# A minibinder against the amidase LytC

The starting design is a 73-residue helical minibinder that lies against N-acetylmuramoyl-L-alanine amidase LytC, mainly through its first helix. All structures and binding effects described here come from computation, and none has been measured in a laboratory.

Target sequence: MKKVILNVGHGGVKKDPGACANGFEEHAWNKDFVENYVKKECESQGVPYVIVYQDYYSKLPDKINNLANKGDVTLSFHLNAAEKMANGVEMLFWHTSKKSKELAEYMQEANIEATHLKDRKILPRVRGDRGWTLLYKTVTPCLIVESGFITNKNDMEVLEATKKELAKYYVAAVKNYWNNN

Starting binder sequence: MLSEREFRRRARERSGGLGNLRAAYIRSQKAAGNRPATTFENFLDAYESGRYNGFDPDERALLDDYLRLRRQR

A model of the two together, with the target as the first chain:
Amino acid sequence: MKKVILNVGHGGVKKDPGACANGFEEHAWNKDFVENYVKKECESQGVPYVIVYQDYYSKLPDKINNLANKGDVTLSFHLNAAEKMANGVEMLFWHTSKKSKELAEYMQEANIEATHLKDRKILPRVRGDRGWTLLYKTVTPCLIVESGFITNKNDMEVLEATKKELAKYYVAAVKNYWNNN
Amino acid sequence: MLSEREFRRRARERSGGLGNLRAAYIRSQKAAGNRPATTFENFLDAYESGRYNGFDPDERALLDDYLRLRRQR
């Protein structure tokens, strides 16, 4: 049975909060989102899942790969950060992975349909880009999911109000990916 | 009548702007002591019904344009 591997970005042994802005911490926000919203939607929609936390970032791909079976996919949940006017959703994938690109297309559409945040597109990543090792080393199709900008008050206002619908649409997007692959 | 694929393509061109207006609506509802509607449909209904009228002419033009697009779906 195919499953989705749900990684909460940051955290781990060093208690990395990720980006912090507008009264939110990236790790804490995504932990709540995954544990209380995405998990519930996986259960409701009949989607097998496992939640994975990093110990150290450098070891995260190995931890994920030890749990991975053929047909599984991996989603690493993040919130983007930049100057306060930057906004919108993007999905990061390894540049040569056709399966990850397809998964990113479904996930990007899901966010936009739930939130109507700005469409920053799906973004291929190469060696040397921030976050590249997770995308490169993970053996499943794998995304870094940038659901919106923690540094943008409008993005966070919408994300907070729509967490349930966003989780519902994200899980449906994984199912749609599997139905076409 | 627009296909679902073409509707989604055109709707995505309007994304971001709609998100910003939705954020403004949510903030206004919180300031009034109301629980903000969590669905996009409830937001659009509040606008169409006149229950929320806090947008300026350019903002209204964006929403009216999007609603015209939806009617072609």

At one end of that helix, binder Arg8 and Arg12 form salt bridges with target Glu109 and Asp119. In the middle, binder Ser15, Leu18 and Gly19 meet the target loop around His116, as does Phe40 from the binder's second helix. Farther along, binder Asn20, Arg22, Ala23, Ile26, Arg27 and Lys30 face the target helix carrying Asn154, Glu157, Val158 and Ala161. The starting design is the current lead until a variant beats it.

## The first helix and the surrounding scaffold

Round 1 tries E13A+G19A+I26L. Binder Glu13 has no lasting target contact, Gly19 makes a backbone hydrogen bond with target His116, and Ile26 rests on target Glu157, Val158 and Ala161. The variant's predicted affinity comes out far behind the current lead's. It has no reliable modelled pose, so new contacts cannot be read, and no single edit can be blamed.

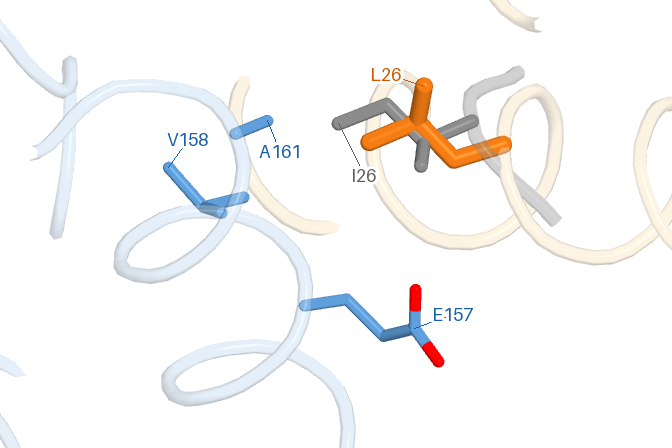
I26L beside target Glu157, Val158 and Ala161, with the old side chain gray, the new one orange and target residues blue. Each close-up shows one of several predicted models, with close polar atoms joined by dashes; the text counts only contacts that most of the models share.

Round 2 tries S28A+S49T+D56N, in the binder's first helix, second helix and a loop, respectively. None of the old residues holds a contact with the target. The variant probably binds more strongly, by prediction, and becomes the current lead. The new residues also stay off the target, while binder Arg12 picks up packing against target Glu109. The benefit may be indirect, since alanine favors helices more than serine does, but the edits cannot be credited separately.

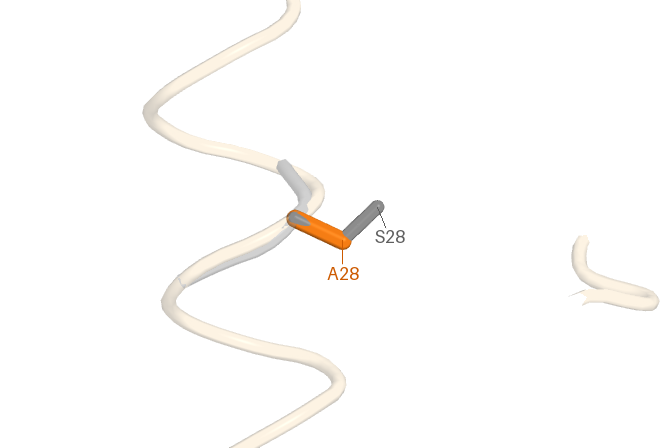
S28A on the binder, with no target residue near enough to draw.

Round 3 tries L18H, where binder Leu18 lies against target His116. Introducing L18H is predicted to lower binding sharply. No dependable pose emerges. Leucine's nonpolar surface likely suits the target's imidazole ring better than a second, more polar ring that is costly to bury.

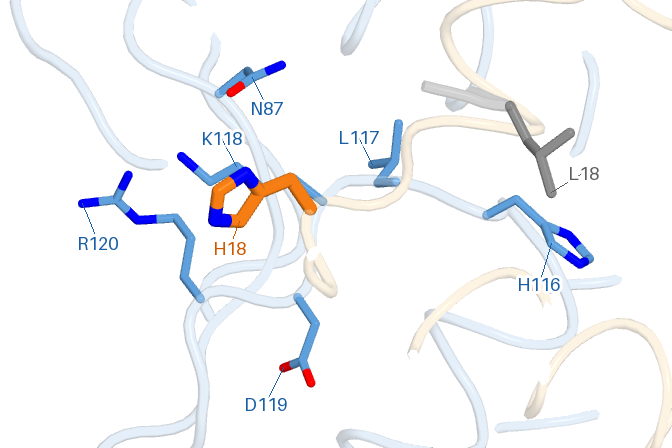
L18H overlaid on the earlier design's pose, near target Asn87 and His116 through Arg120.

## The face opposite target Glu157 and Val158

Round 4 tries K30R, where binder Lys30 forms a salt bridge with target Glu157. With K30R in place, modelled binding is much weaker than for the current lead. Arg30 makes the same salt bridge, so the contacts leave the drop unexplained. Conserving a charge evidently does not guarantee an equivalent design.

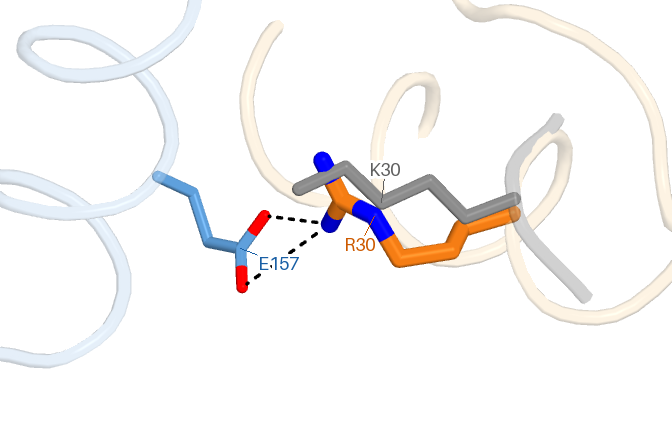
K30R beside target Glu157.

Round 5 tries R22W+A23K+Y66W. Binder Arg22 hydrogen-bonds to the backbone of target Ala114 and leans on Val158. Binder Ala23 sits against target Asn154 and Glu157, and Tyr66, in the binder's third helix, just grazes target His116. In terms of predicted binding, the combination is a large step backward. The variant finds no trustworthy pose. All three side chains grow, so crowding is plausible, though its source is unresolved.

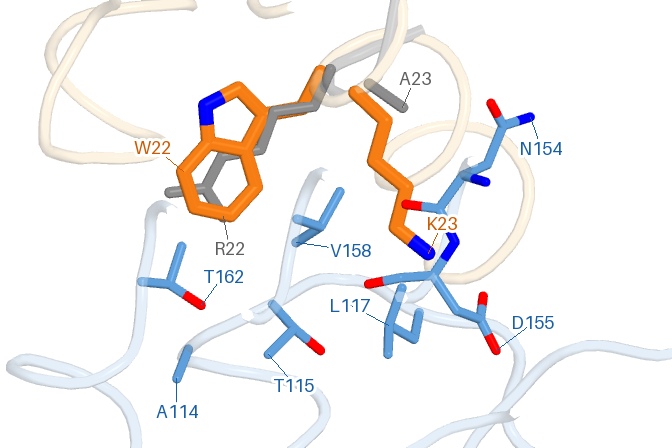
R22W+A23K overlaid on the earlier design's pose, near target Ala114, Thr115, Asn154 and Val158.

Round 6 tries Q29E, at a first-helix position where binder Gln29 has no persistent target contact. The computed affinity of the Q29E variant comes out ahead, making it the current lead. Glu29 does not engage the target either, but binder Arg27 gains a salt bridge with target Glu157. The added negative charge may adjust the side chains along this arginine-rich helix.

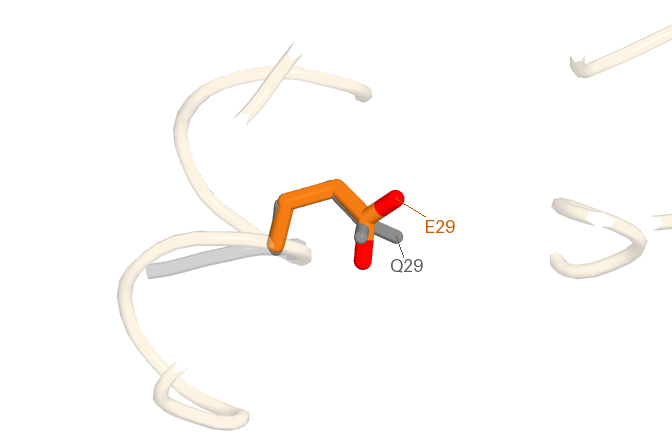
Q29E on the binder, with no target residue within drawing range.

Round 7 tries A23S, replacing the binder methyl group that nestles against target Asn154 and Glu157. The variant is predicted to bind far less strongly. Ser23 touches and hydrogen-bonds to target Asn154 but no longer packs against Glu157, and binder Ser15 loses its bond to the backbone of target Leu117. The new hydrogen bond apparently cannot repay the loss of a snug, helix-favoring alanine.

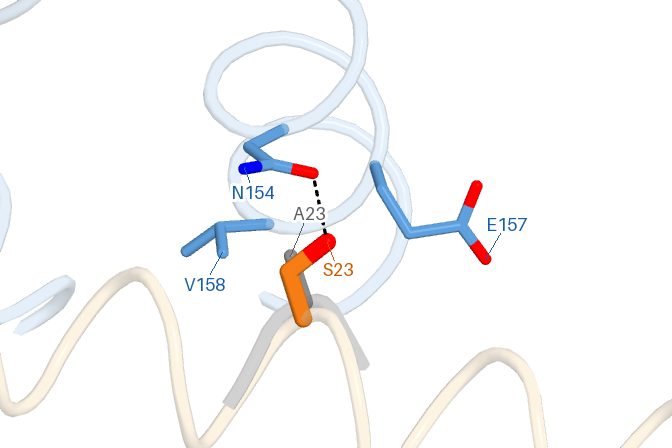
A23S among target Asn154, Glu157 and Val158.

Round 8 tries R22F. Binder Arg22 bonds to the backbone of target Ala114 and Thr115 and lies against Val158. Introducing R22F is expected to raise binding, and the variant becomes the current lead. Phe22 gives up the hydrogen bonds and packs against target Val158 and Thr162, while binder Tyr66 settles onto target His116. The methyl groups of valine and threonine probably suit a nonpolar ring, which also avoids the cost of stripping water from arginine's charge.

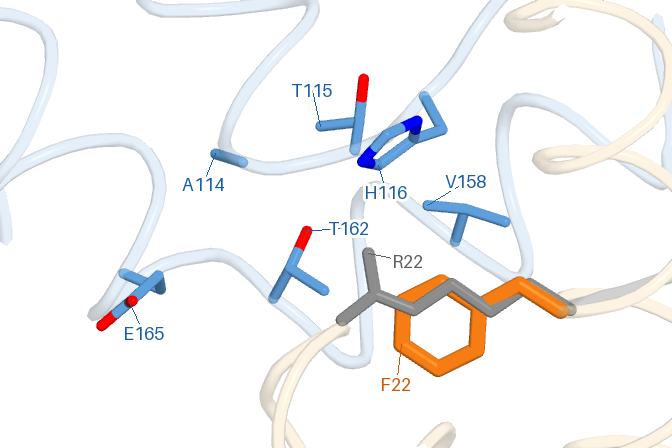
R22F near target Ala114, Thr115, Val158 and Thr162.

## The loop around target His116

Round 9 tries S15A+G19A+P57A. Binder Ser15 touches target His116 and hydrogen-bonds to the backbone of Leu117 and Asp119. Binder Gly19 has its backbone bond to target His116, and Pro57, in the third helix, makes no regular target contact. With these edits in place, predicted binding is about the same, and the current lead stays.

Ala15 keeps only the packing on target His116, Ala19 trades its hydrogen bond for contact with target Leu117, and Ala57 remains off the target. Binder Tyr66 gains a hydrogen bond to target His116, while binder Ile26 loses touch with target Val158. New packing and alanine's preference for helices may offset the lost bonds.

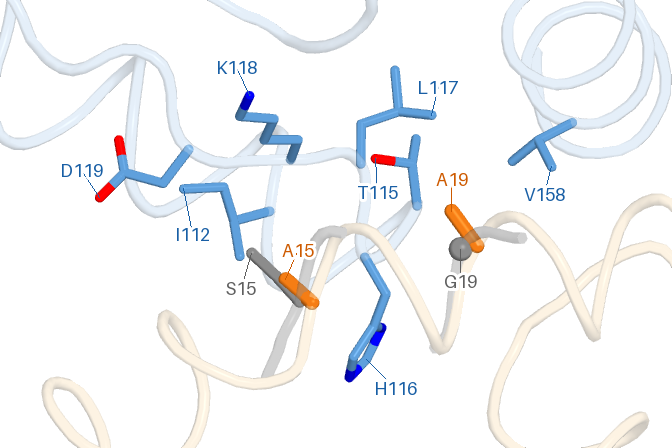
S15A+G19A beside target His116, Leu117 and Asp119.

Round 10 tries G16K, where binder Gly16 only brushes target His116, Leu117 and Lys118. For modelled binding, G16K is a major step backward. Lys16 lies against target Lys118, bringing two positive side chains together. Binder Ser15 loses both bonds to the target backbone and binder Arg27 loses its salt bridge with target Glu157, although the binder Tyr66 hydrogen bond appears again. Bulk, charge repulsion or both probably unsettle the helix.

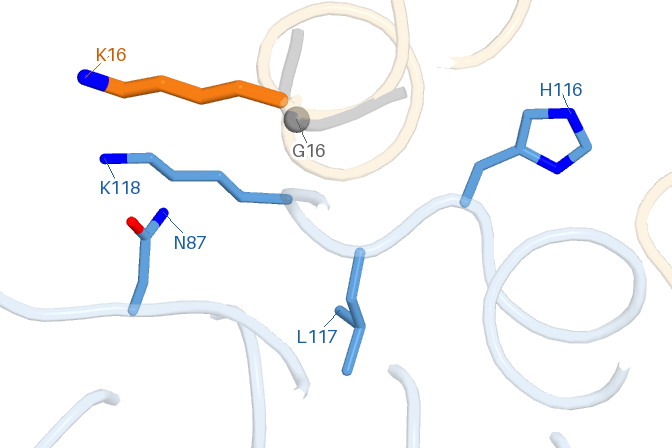
G16K near target Asn87, His116, Leu117 and Lys118.

## The acidic patch at target Glu109 and Glu113

Round 11 tries R8Y. Binder Arg8 rests on target Glu109 and forms salt bridges with both Glu109 and Glu113. The predicted affinity of the R8Y variant falls far behind the current lead's. Tyr8 holds no stable target contact, and binder Arg12 and Ser15 both lose their links to target Asp119. Binder Tyr66 bonds to target His116, and binder Glu4 is no longer near the like-charged target Glu113, but neither change appears to make up for the missing salt bridges.

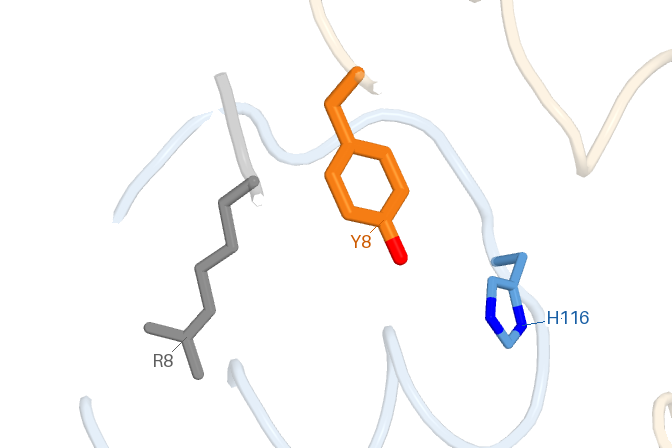
R8Y near target His116, with the old binder overlaid on the new pose.

Round 12 tries R8F, replacing the same binder arginine that bridges target Glu109 and Glu113. The variant is expected to bind much less strongly. Phe8 packs against target His116 instead, while binder Ser15 loses its packing there and binder Arg12 loses its salt bridge with target Glu109. Binder Glu4 and Tyr66 change as they do with R8Y. Both aromatic results suggest that this acidic patch needs a positive partner.

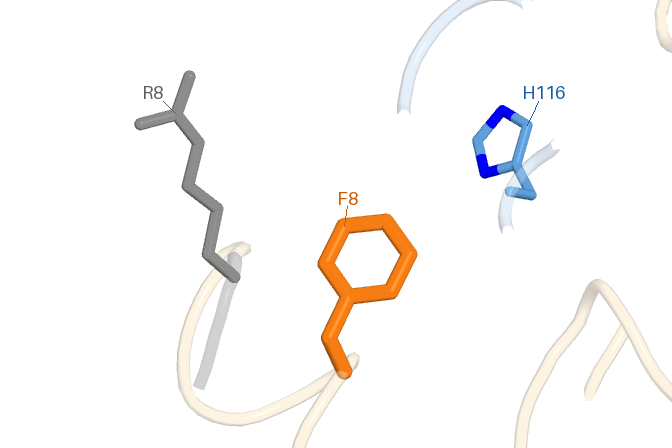
R8F and target His116, with the old binder superimposed on the new pose.

## Contacts along the target helix and loop

Round 13 tries F22L+R27K+K30R. Binder Phe22 covers target Val158 and Thr162, Arg27 bonds to target Asn154 and pairs with Glu157, and Lys30 also pairs with that glutamate. Introducing these edits is predicted to lower binding greatly. Leu22 reaches only target Val158, which binder Ile26 stops touching. Lys27 keeps the bond to target Asn154 but merely packs against Glu157, while Arg30 retains its salt bridge. K30R alone brings a large predicted loss in round 4, so the cost of the other two edits is uncertain.

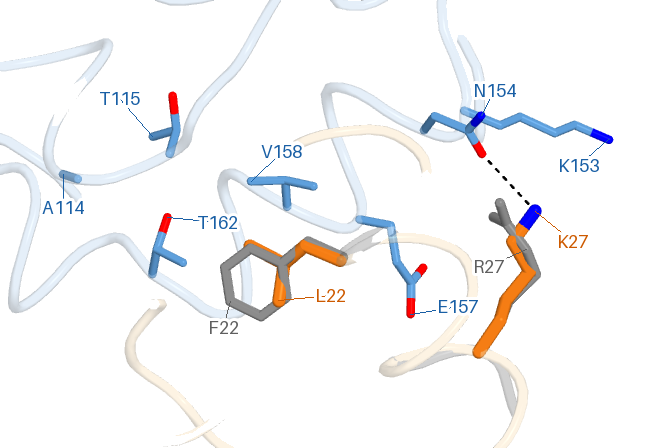
F22L+R27K near target Asn154, Glu157, Val158 and Thr162.

Round 14 tries S15N, where binder Ser15 touches target His116 and bonds to the backbone of Leu117 and Asp119. With S15N in place, computed binding is weaker than for the current lead. Asn15 keeps the contacts with target His116 and Leu117 but loses the Asp119 bond, and binder Tyr66 switches from packing on target His116 to hydrogen bonding. Since alanine is tolerated here alongside other edits, asparagine's size may matter more than the missing bond.

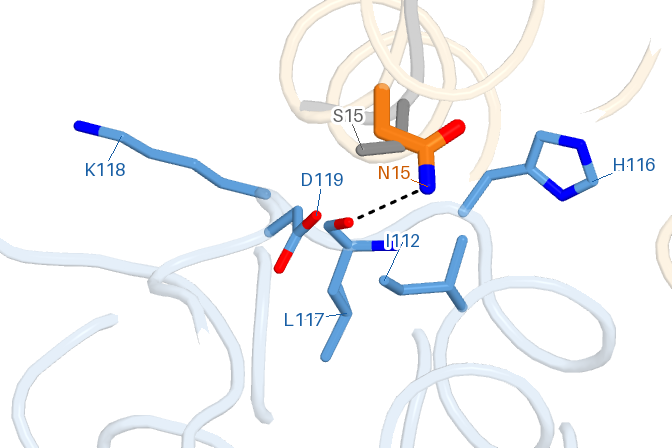
S15N beside target Ile112, His116, Leu117 and Asp119.

Round 15 tries G19A alone, where binder Gly19 makes its backbone hydrogen bond with target His116. In terms of predicted binding, G19A is neither a gain nor a loss, and the current lead stays. Ala19 exchanges that bond for packing against target Leu117, binder Tyr66 bonds to target His116, and binder Ile26 loses contact with target Val158. These changes seem to balance. That points toward E13A, I26L or the combination as the trouble in round 1, although the binder has changed since then.

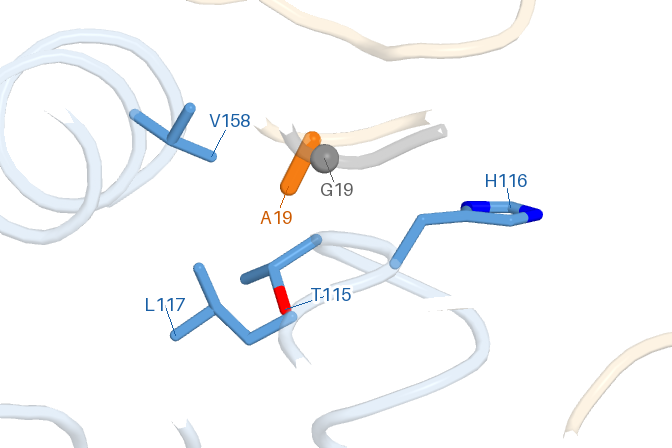
G19A among target Thr115, His116, Leu117 and Val158.

## What LytC wants from a binder

The best design overall is the round 8 variant, carrying R22F+S28A+Q29E+S49T+D56N. It is predicted to bind far better than the starting design, with a confidently modelled interface. Of the five changed residues, only binder Phe22 holds a contact with the target.

Final binder sequence: MLSEREFRRRARERSGGLGNLFAAYIRAEKAAGNRPATTFENFLDAYETGRYNGFNPDERALLDDYLRLRRQR

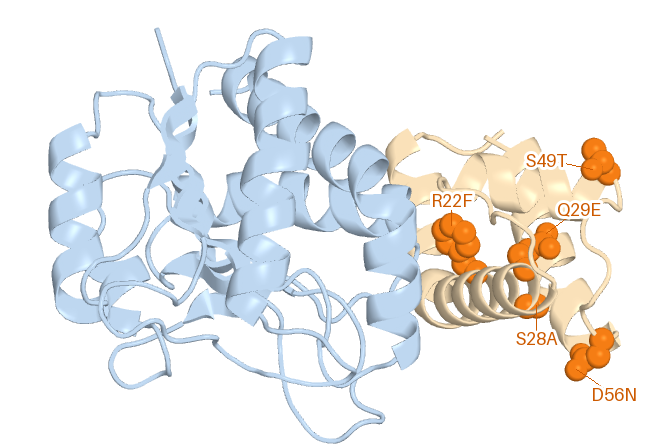
The final complex, with the target pale blue, the binder pale orange and side chains that differ from the start as orange spheres.

The predictions favor a helix with positive charges at both ends of its binding face. Binder Arg8 and Arg12 serve target Glu109, Glu113 and Asp119, while binder Arg27 and Lys30 serve target Glu157. Between them, the favored packing uses binder Leu18 against target His116, Phe22 against target Val158 and Thr162, and Ala23 and Ile26 along the same target helix. Small residues suit the approach to the target loop: serine at binder position 15, glycine at 16, and glycine or alanine at 19.

The predictions disfavor aromatic rings at binder position 8, asparagine at 15, lysine at 16, histidine at 18, serine at 23 and arginine at 30. An extra hydrogen bond is a poor guide by itself, since the one from binder Tyr66 to target His116 accompanies both neutral and worse outcomes. Positions off the interface deserve attention too, as they supply two of the three predicted gains.